Interviewer: A tryptophan on a beta strand is the landmark of this site on the bacterial ribosomal silencing factor RsfS. The target sequence is: MNNLDIAKAIGKAAQDKKASRLVIQDLRNRSDICDYQVVCSASSDRQTQAICSSIEEYLKKNLQVRPIAIEGKQTGHWILIDYGSVIVHVFLEEIRDYYALEDLWSDADLVHLED

The starting minibinder, 94 residues long, is: HIEERAEELLERIEEVREEYTGKFRALKEASEDEEDKEVIDTLIGFFDRKMDYLSDEIEEDPDEVDKVEDKLRVLEALAEEYVEEMEEKVEKER

In silico complex, binder last:
């Protein structure tokens, strides 16, 4: 099981909760801090929290993988889930747009999930 | 000299941690926007835990000094970009 499989599983779990603007970025040639970054959005804090829980449950059940840390889940405005070599961002939509945080790695390669 | 480089890298990790978490905390205190404060708290948590991870990595295997040093440089550059971004947001909201 590799980090790409983990990133794709995260993407699937997020899609199950109707995450919007889901992006998986391959950072192996750009960054030494992680291999992949998954970024997605939701329209409410309840939805961001549901997406986070879906990711946690899916990875625990199907891959026996747990996060090292979760930041921001209590408010649901920006949830950062640290899986070590895979970093997950679940944003409230307006937070993502206002802070434009994923643009800091704008040259990353994209990984496509099933259309 | 691997052990000497590892010890120097541990010191550098702590310097970077203190510099950037200090900058983020100052920005949080200057901010009047609760959303800015929450974003800054997430940044502090992320970078603080990454510094812990790097320290653990080099303590467990000093032979990884080049790899950990490269990771630190990337995190330092990222932290600087986040500080600049948040400085702009906090200034605009005054």
């Amino acid at each position: 099981m590799n980090n790409l499989d983990i990133a794709k599983a995260i993407g699937k779990a997020a899609q199950d909760k109707k995450a919007s603007r889901l992006v998986i970025q391959d950072l192996r040639n750009r960054s030494d801090i992680c291999d992949y970054q998954v970024v997605c959005s939701a329209s409410s804090d309840r939805q961001t929290q549901a997406i986070c829980s879906s990711i946690e449950e899916y990875l625990k059940k199907n891959l026996q993988v747990r996060p090292i840390a979760i930041e921001g889940k209590q408010t649901g405005h920006w949830i950062l889930i640290d899986y070590g070599s895979v970093i997950v961002h679940v944003f409230l939509e307006e937070i993502r747009d206002y802070y434009a945080l994923e643009d800091l790695w704008s040259d990353a390669d994209l990984v496509h999930l099933e259309d | 000299h691997i052990e000497e480089r590892a010890e120097e890298l541990l010191e550098r990790i702590e310097e970077v941690r203190e510099e950037y978490t200090g900058k983020f905390r100052a920005l949080k205190e200057a901010s009047e926007d609760e959303e800015d404060k929450e974003v800054i708290d997430t940044l502090i948590g992320f970078f603080d835990r990454k510094m812990d991870y790097l320290s653990d990595e080099i303590e467990e295997d000093p032979d990884e000094v080049d790899k950990v040093e490269d990771k630190l440089r990337v995190l330092e550059a990222l932290a600087e970009e986040y500080v600049e971004e948040m400085e702009e947001k906090v200034e605009k909201e005054r």

What are the outcomes based on?

Designer: Structures and outcomes alike are computed, with nothing measured in a lab. Each step mutates the parent, the best binder so far, and is compared with it.

Interviewer: What happens to predicted affinity with Asp70 to Met, in the binder's third helix?

Designer: It falls. Neither the starting design nor this variant has a reliable placement on the target, so contacts cannot explain why.

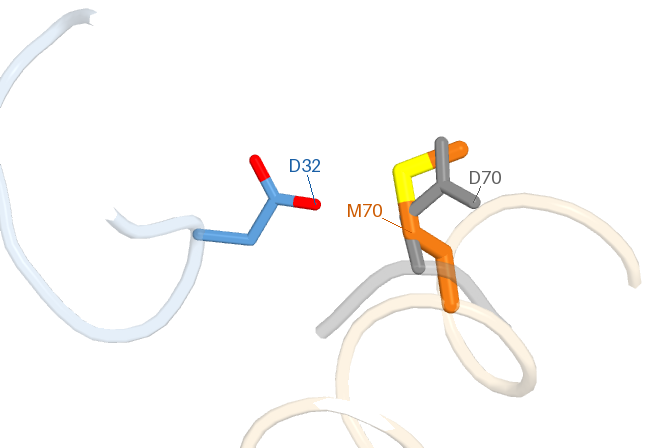
Asp70 to Met, with the old side chain gray, the new one orange and target Asp32 blue. These views use one predicted model apiece and draw its polar contacts as dashes; the text goes by what most predictions agree on, which may be fewer bonds.

Interviewer: True or false: Glu81 to Lys, in the same helix, changes predicted binding very little.

Designer: False; predicted binding deteriorates. The charge is reversed, but with no dependable pose I cannot name a partner for either residue.

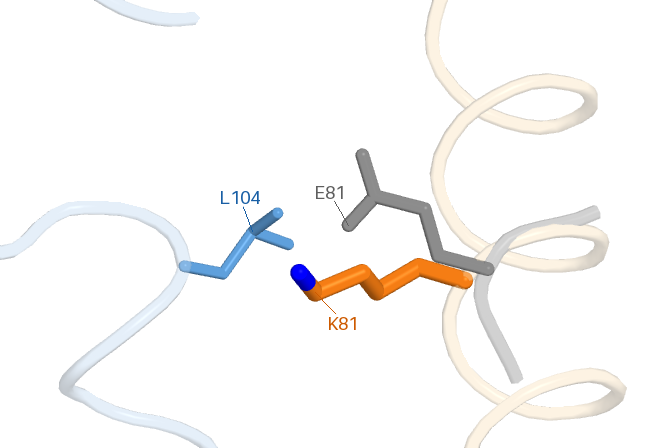
Glu81 to Lys, with target Leu104.

Interviewer: Is Asp70 to Arg predicted to be deleterious?

Designer: Yes. A long, positive side chain replaces a short acid, and the binder's position stays uncertain.

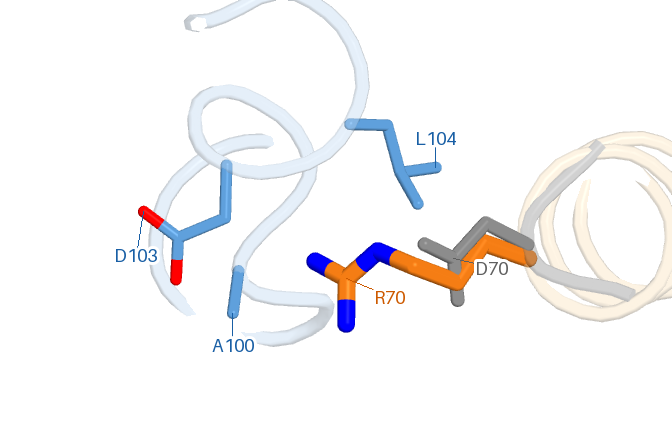
Asp70 to Arg, with the old binder laid onto the new pose and target Ala100, Asp103 and Leu104.

Interviewer: Is Leu75 to Lys expected to increase affinity?

Designer: No, a decrease is expected. The third helix trades a hydrophobic side chain for a charged one, again without a trustworthy interface to interpret.

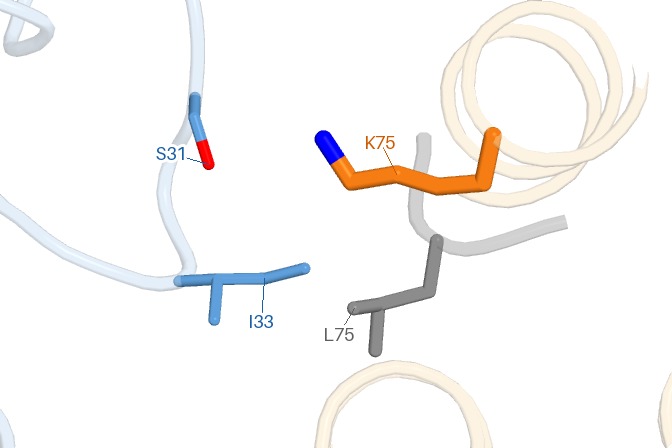
Leu75 to Lys, with target Ser31 and Ile33.

Interviewer: How does predicted affinity respond to Asp70 to Tyr?

Designer: It drops. An aromatic ring here also leaves the docking unresolved, and the starting design remains the parent.

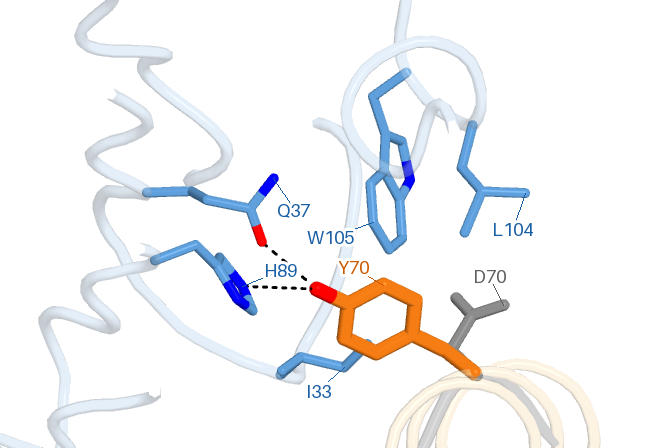
Asp70 to Tyr, with the old binder laid onto the new pose and target Ile33, Gln37, His89, Leu104 and Trp105.

Interviewer: True or false: Thr42 to Ile, in the second helix, makes little difference.

Designer: False; predicted binding improves greatly. The binder now takes a well-defined pose, with Ile42 against the target's Glu71, Trp78 and Leu80, all on strands. Trp78 is that landmark tryptophan. Isoleucine keeps threonine's branching but replaces its hydroxyl with a larger hydrocarbon group, which probably suits this largely nonpolar patch. This becomes the parent.

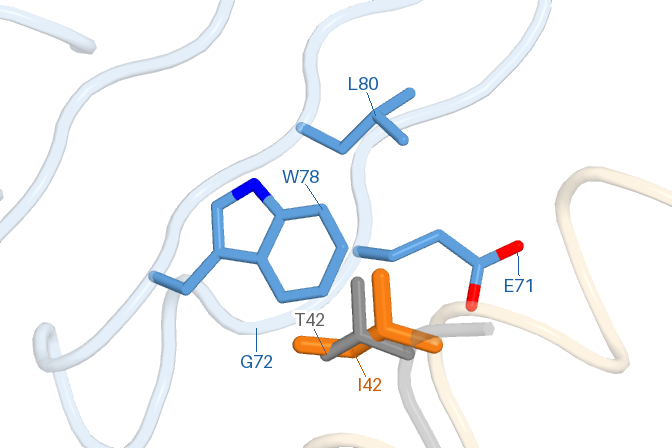
Thr42 to Ile, with target Glu71, Gly72, Trp78 and Leu80.

Interviewer: Does Tyr82 to Met harm predicted binding?

Designer: Yes, severely. The parent's Tyr82, on the third helix, rests against target Leu101, Leu104 and Trp105, and hydrogen-bonds to that tryptophan. With methionine the pose becomes unreliable. I infer that a flexible chain cannot stand in for a broad, rigid ring on this helical patch.

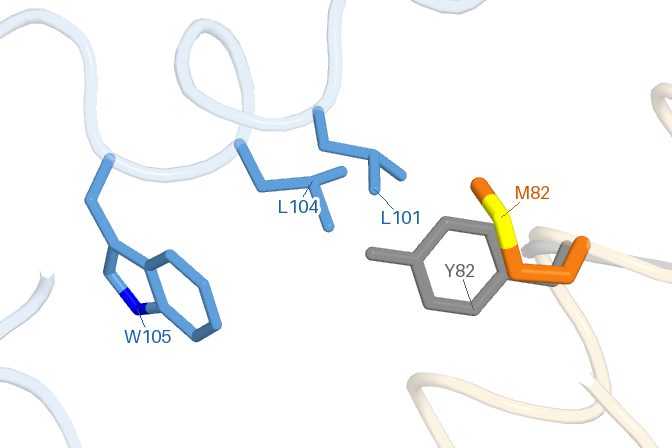
Tyr82 to Met, with target Leu101, Leu104 and Trp105.

Interviewer: Should we expect higher affinity from Asp41 to Thr?

Designer: No, essentially no change is expected. Neither residue at this second-helix position touches the target consistently. Elsewhere, binder Asp36 gains packing against target Tyr99, while binder Tyr82 loses its hydrogen bond to target Trp105. The mutation is not kept.

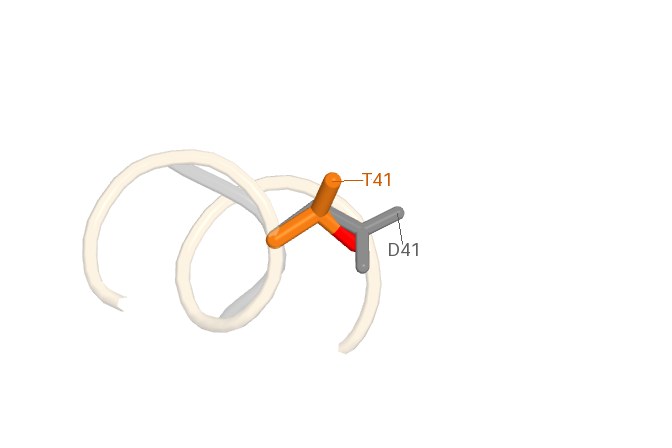
Asp41 to Thr, with no target residue near enough to draw.

Interviewer: Describe the change in predicted affinity from Glu38 to Lys.

Designer: It falls sharply. Glu38, on the binder's second helix, lies against target Thr75 and hydrogen-bonds to it, whereas the lysine variant has no settled placement. Glutamate can accept a hydrogen bond from a hydroxyl and lysine's side chain cannot, which may be the trouble.

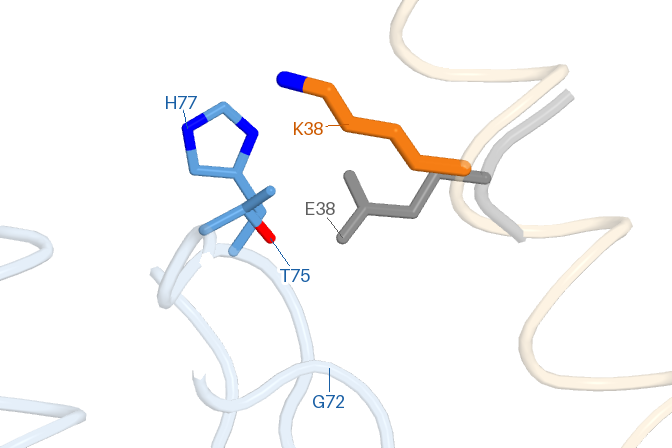
Glu38 to Lys, with target Gly72, Thr75 and His77.

Interviewer: True or false: Asp36 to Tyr leaves predicted binding much as it is.

Designer: False; it worsens. Asp36, early in the second helix, hydrogen-bonds to target Tyr99 through both backbone and side chain, while the new ring only grazes it. Binder Glu35 also loses its contacts with target His77 and Tyr99, although binder Glu38 gains a hydrogen bond to His77. The bulky ring seems to disturb a polar network, so Asp36 stays.

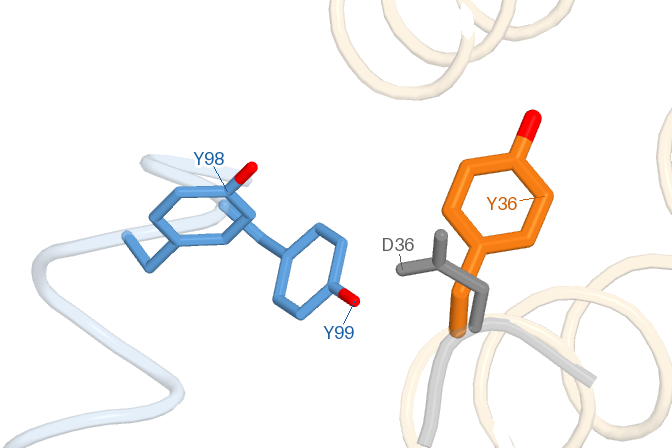
Asp36 to Tyr, with target Tyr98 and Tyr99.

Interviewer: Is Glu81 to Lys deleterious now that the parent carries Ile42?

Designer: Yes, the predicted loss is large. In this parent Glu81 leans on target Leu104, and with lysine the docking turns uncertain. Lysine could offer similar hydrocarbon packing, so that contact alone does not explain it; the reversed charge may matter.

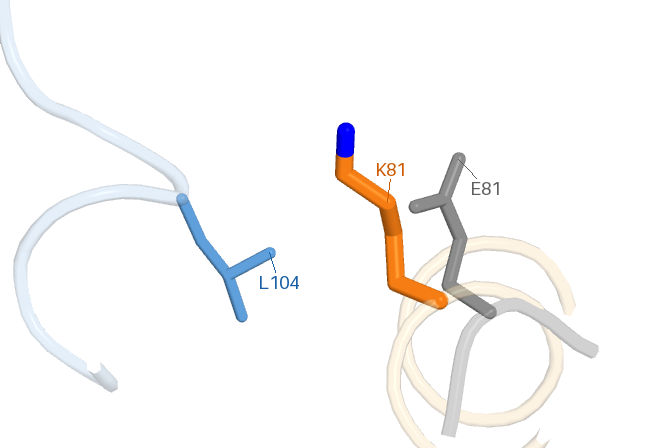
Glu81 to Lys, shown with target Leu104.

Interviewer: Is Ile42 to Val expected to raise affinity?

Designer: No, it is expected to lower it. Valine still meets target Trp78 and Leu80 but no longer reaches Glu71. Binder Arg49 also loses its packing against target Glu71 and its salt bridge to target Asp82. Isoleucine's extra carbon appears to help fill the site, and Ile42 stays.

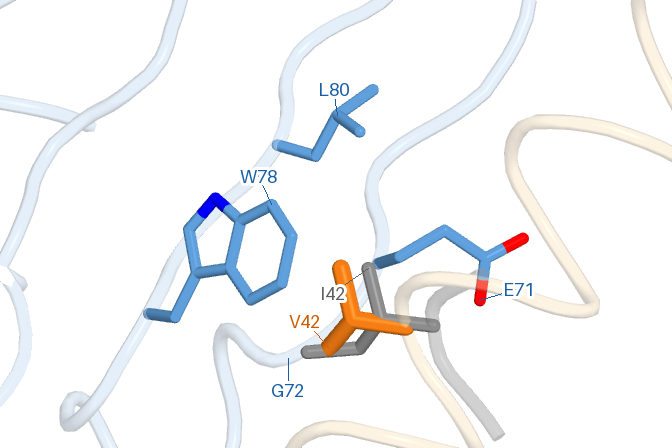
Ile42 to Val, with target Glu71, Gly72, Trp78 and Leu80.

Interviewer: What does Gly45 to Asn do to predicted affinity?

Designer: It rises. Glycine, a helical turn beyond Ile42, hardly reaches target Glu71, whereas asparagine packs against it and forms a hydrogen bond. An amide is a natural donor for a carboxylate, which plausibly explains the gain. Binder Arg49 shifts its packing from target Glu71 to Asp82, and binder Tyr82 loses its hydrogen bond to target Trp105. Asn45 joins the parent.

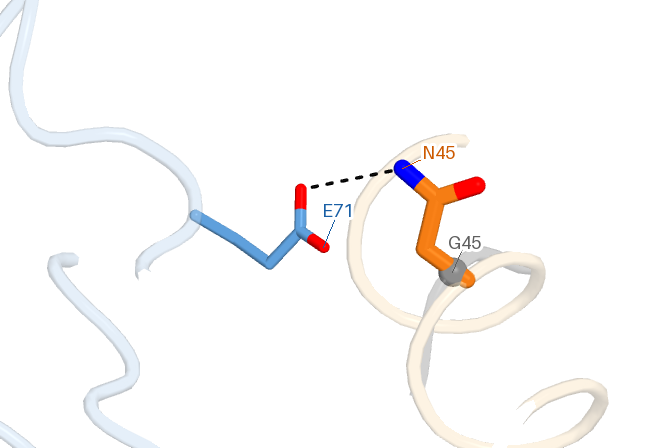
Gly45 to Asn, with target Glu71.

Interviewer: True or false: Glu38 to Ser, Val74 to Tyr and Glu81 to Ile together have little effect.

Designer: False; predicted binding deteriorates badly. Ser38 and Ile81 give up the glutamates' contacts with target Thr75 and Leu104, and binder Phe46 loses target Ile87. On the third helix, Tyr74 keeps valine's contact with target Ile33 and adds Ser31 and Asp32, hydrogen-bonding to the serine. Those gains apparently fail to offset the losses, though no single mutation can be blamed. None is kept.

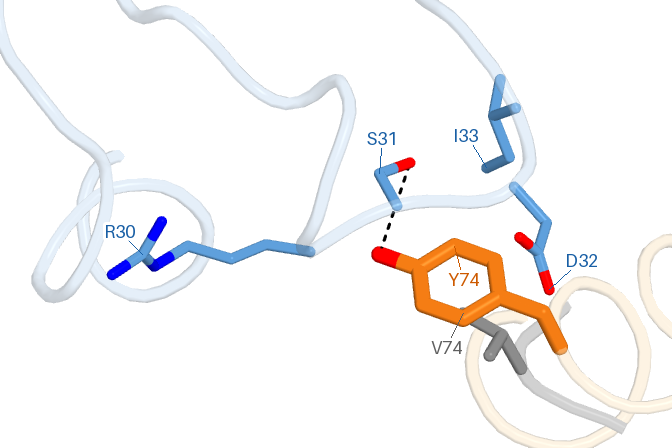
Val74 to Tyr, with target Arg30, Ser31, Asp32 and Ile33.

Interviewer: Is the combination of Glu38 to Asn, Val39 to Phe and Arg49 to Phe predicted to be harmful?

Designer: Yes, very, and the pose is no longer credible. In the parent's second helix, Glu38 bonds to target Thr75, Val39 fits against target Trp78 and Tyr99, and Arg49 forms salt bridges with target Glu71 and Asp82. Phenylalanine might crowd the valine's space and cannot supply arginine's charge, but these effects cannot be separated.

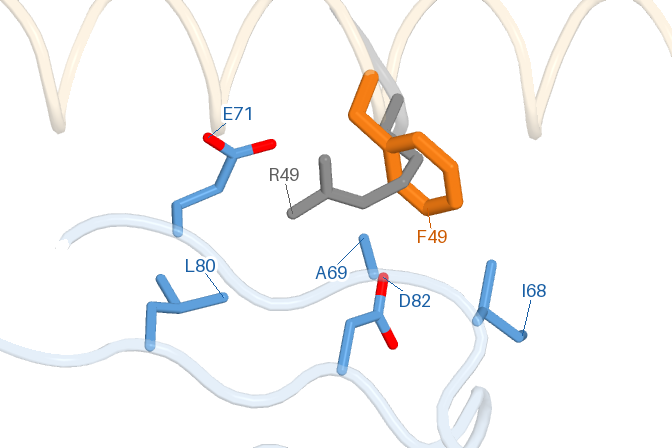
Arg49 to Phe, with target Ile68, Ala69, Glu71, Leu80 and Asp82.

Interviewer: Are Glu38 to Leu, Leu75 to Gln and Lys89 to Ala together expected to increase affinity?

Designer: No, a large decrease is expected, and the binder's placement becomes doubtful. Besides Glu38's bond to target Thr75, the parent has Leu75 against target Ile33. Its Lys89, late in the third helix, lies along target Tyr98 and Tyr99 and hydrogen-bonds to the backbone of Tyr98. Each replacement removes chemistry suited to those partners, so any could contribute. The parent is unchanged.

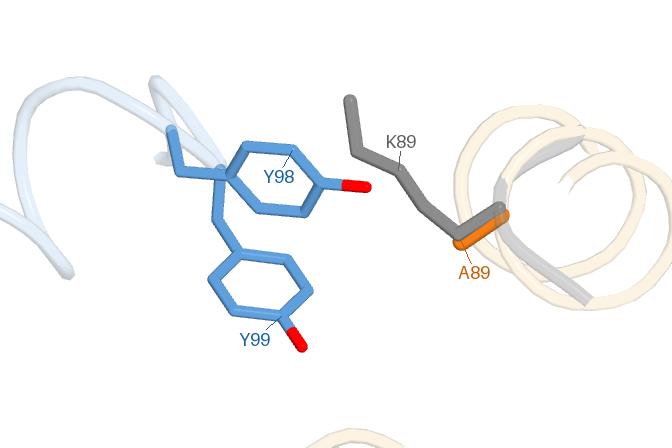
Lys89 to Ala, with the variant laid onto the earlier design's pose and target Tyr98 and Tyr99.

Interviewer: How does predicted affinity change with Val74 to Ser?

Designer: It goes up. Serine preserves valine's contact with target Ile33 and adds a hydrogen bond to the neighbouring Asp32. A small hydroxyl side chain seems well matched to a loop where an acid adjoins a hydrophobic residue. Ser74 is carried forward.

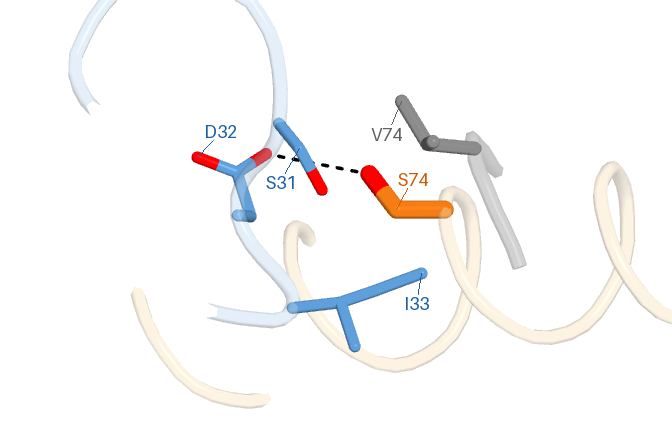
Val74 to Ser, with target Ser31, Asp32 and Ile33.

Interviewer: True or false: Asp33 to Ser, Asp70 to His and Tyr82 to Phe together change little.

Designer: False; predicted binding improves, and all three are kept. Binder position 33, in a loop, makes no lasting target contact before or after. His70 hydrogen-bonds to target Asp32, which Asp70 only brushes, and may relieve repulsion between the acids. Phe82 keeps tyrosine's packing against target Leu101 and Leu104 and adds Trp105, while binder Glu93 gains a hydrogen bond to target Tyr98. The credit belongs to the set, since no variant isolates any member.

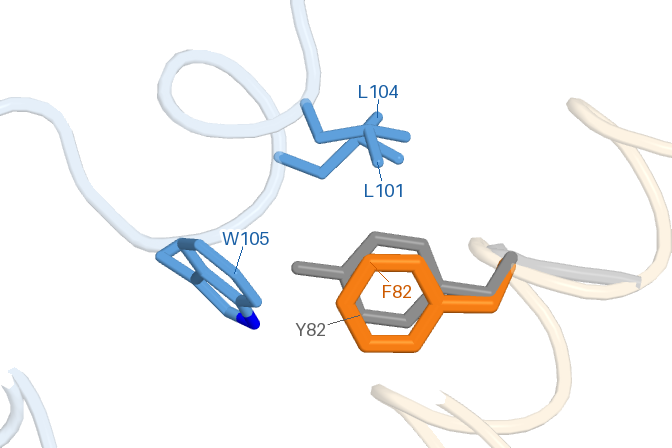
Tyr82 to Phe, with target Leu101, Leu104 and Trp105.

Interviewer: Which design is best overall?

Designer: That one, with Ser33, Ile42, Asn45, His70, Ser74 and Phe82. Its interface is modelled with confidence, and its predicted binding is far better than the start's. Its sequence is: HIEERAEELLERIEEVREEYTGKFRALKEASESEEDKEVIDILINFFDRKMDYLSDEIEEDPDEVDKVEHKLRSLEALAEEFVEEMEEKVEKER

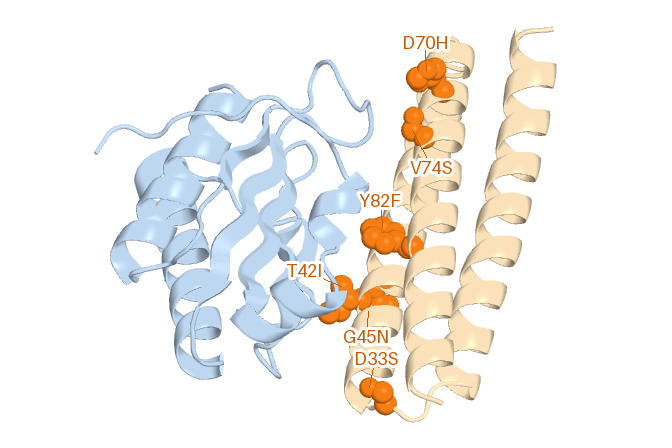
The whole final complex, with the target pale blue, the binder pale orange and side chains that differ from the start as orange spheres.

Interviewer: So what does this target want from a binder?

Designer: The predictions favor two helices presenting a hydrophobic centre with polar edges. On the binder's second helix, position 42 does best with isoleucine over target Trp78 and Leu80, flanked by the binder's nonpolar Val39, Leu43 and Phe46. Target Glu71 and Asp82 are met by donors and positive charge, from binder Asn45, Arg49 and Lys50. Earlier in that helix, the acids Asp36 and Glu38 hydrogen-bond to target Tyr99 and Thr75.

On the third helix, they favor an aromatic ring at 82 against target Leu101, Leu104 and Trp105, with the hydroxyl apparently dispensable. Binder Leu75 and Leu78 cover target Ile33, and Lys89 lies across target Tyr98 and Tyr99. Target Asp32 seems to suit serine at binder position 74 and possibly histidine at 70, though merely removing that acid is not enough in the starting design, where Met, Arg and Tyr all fare worse.

The predictions argue against a smaller or polar residue at binder position 42, methionine at 82, tyrosine at 36 and lysine at 38 or 81. They also favor leaving Glu38 alone: every variant lacking it fares far worse, although only lysine is tested by itself.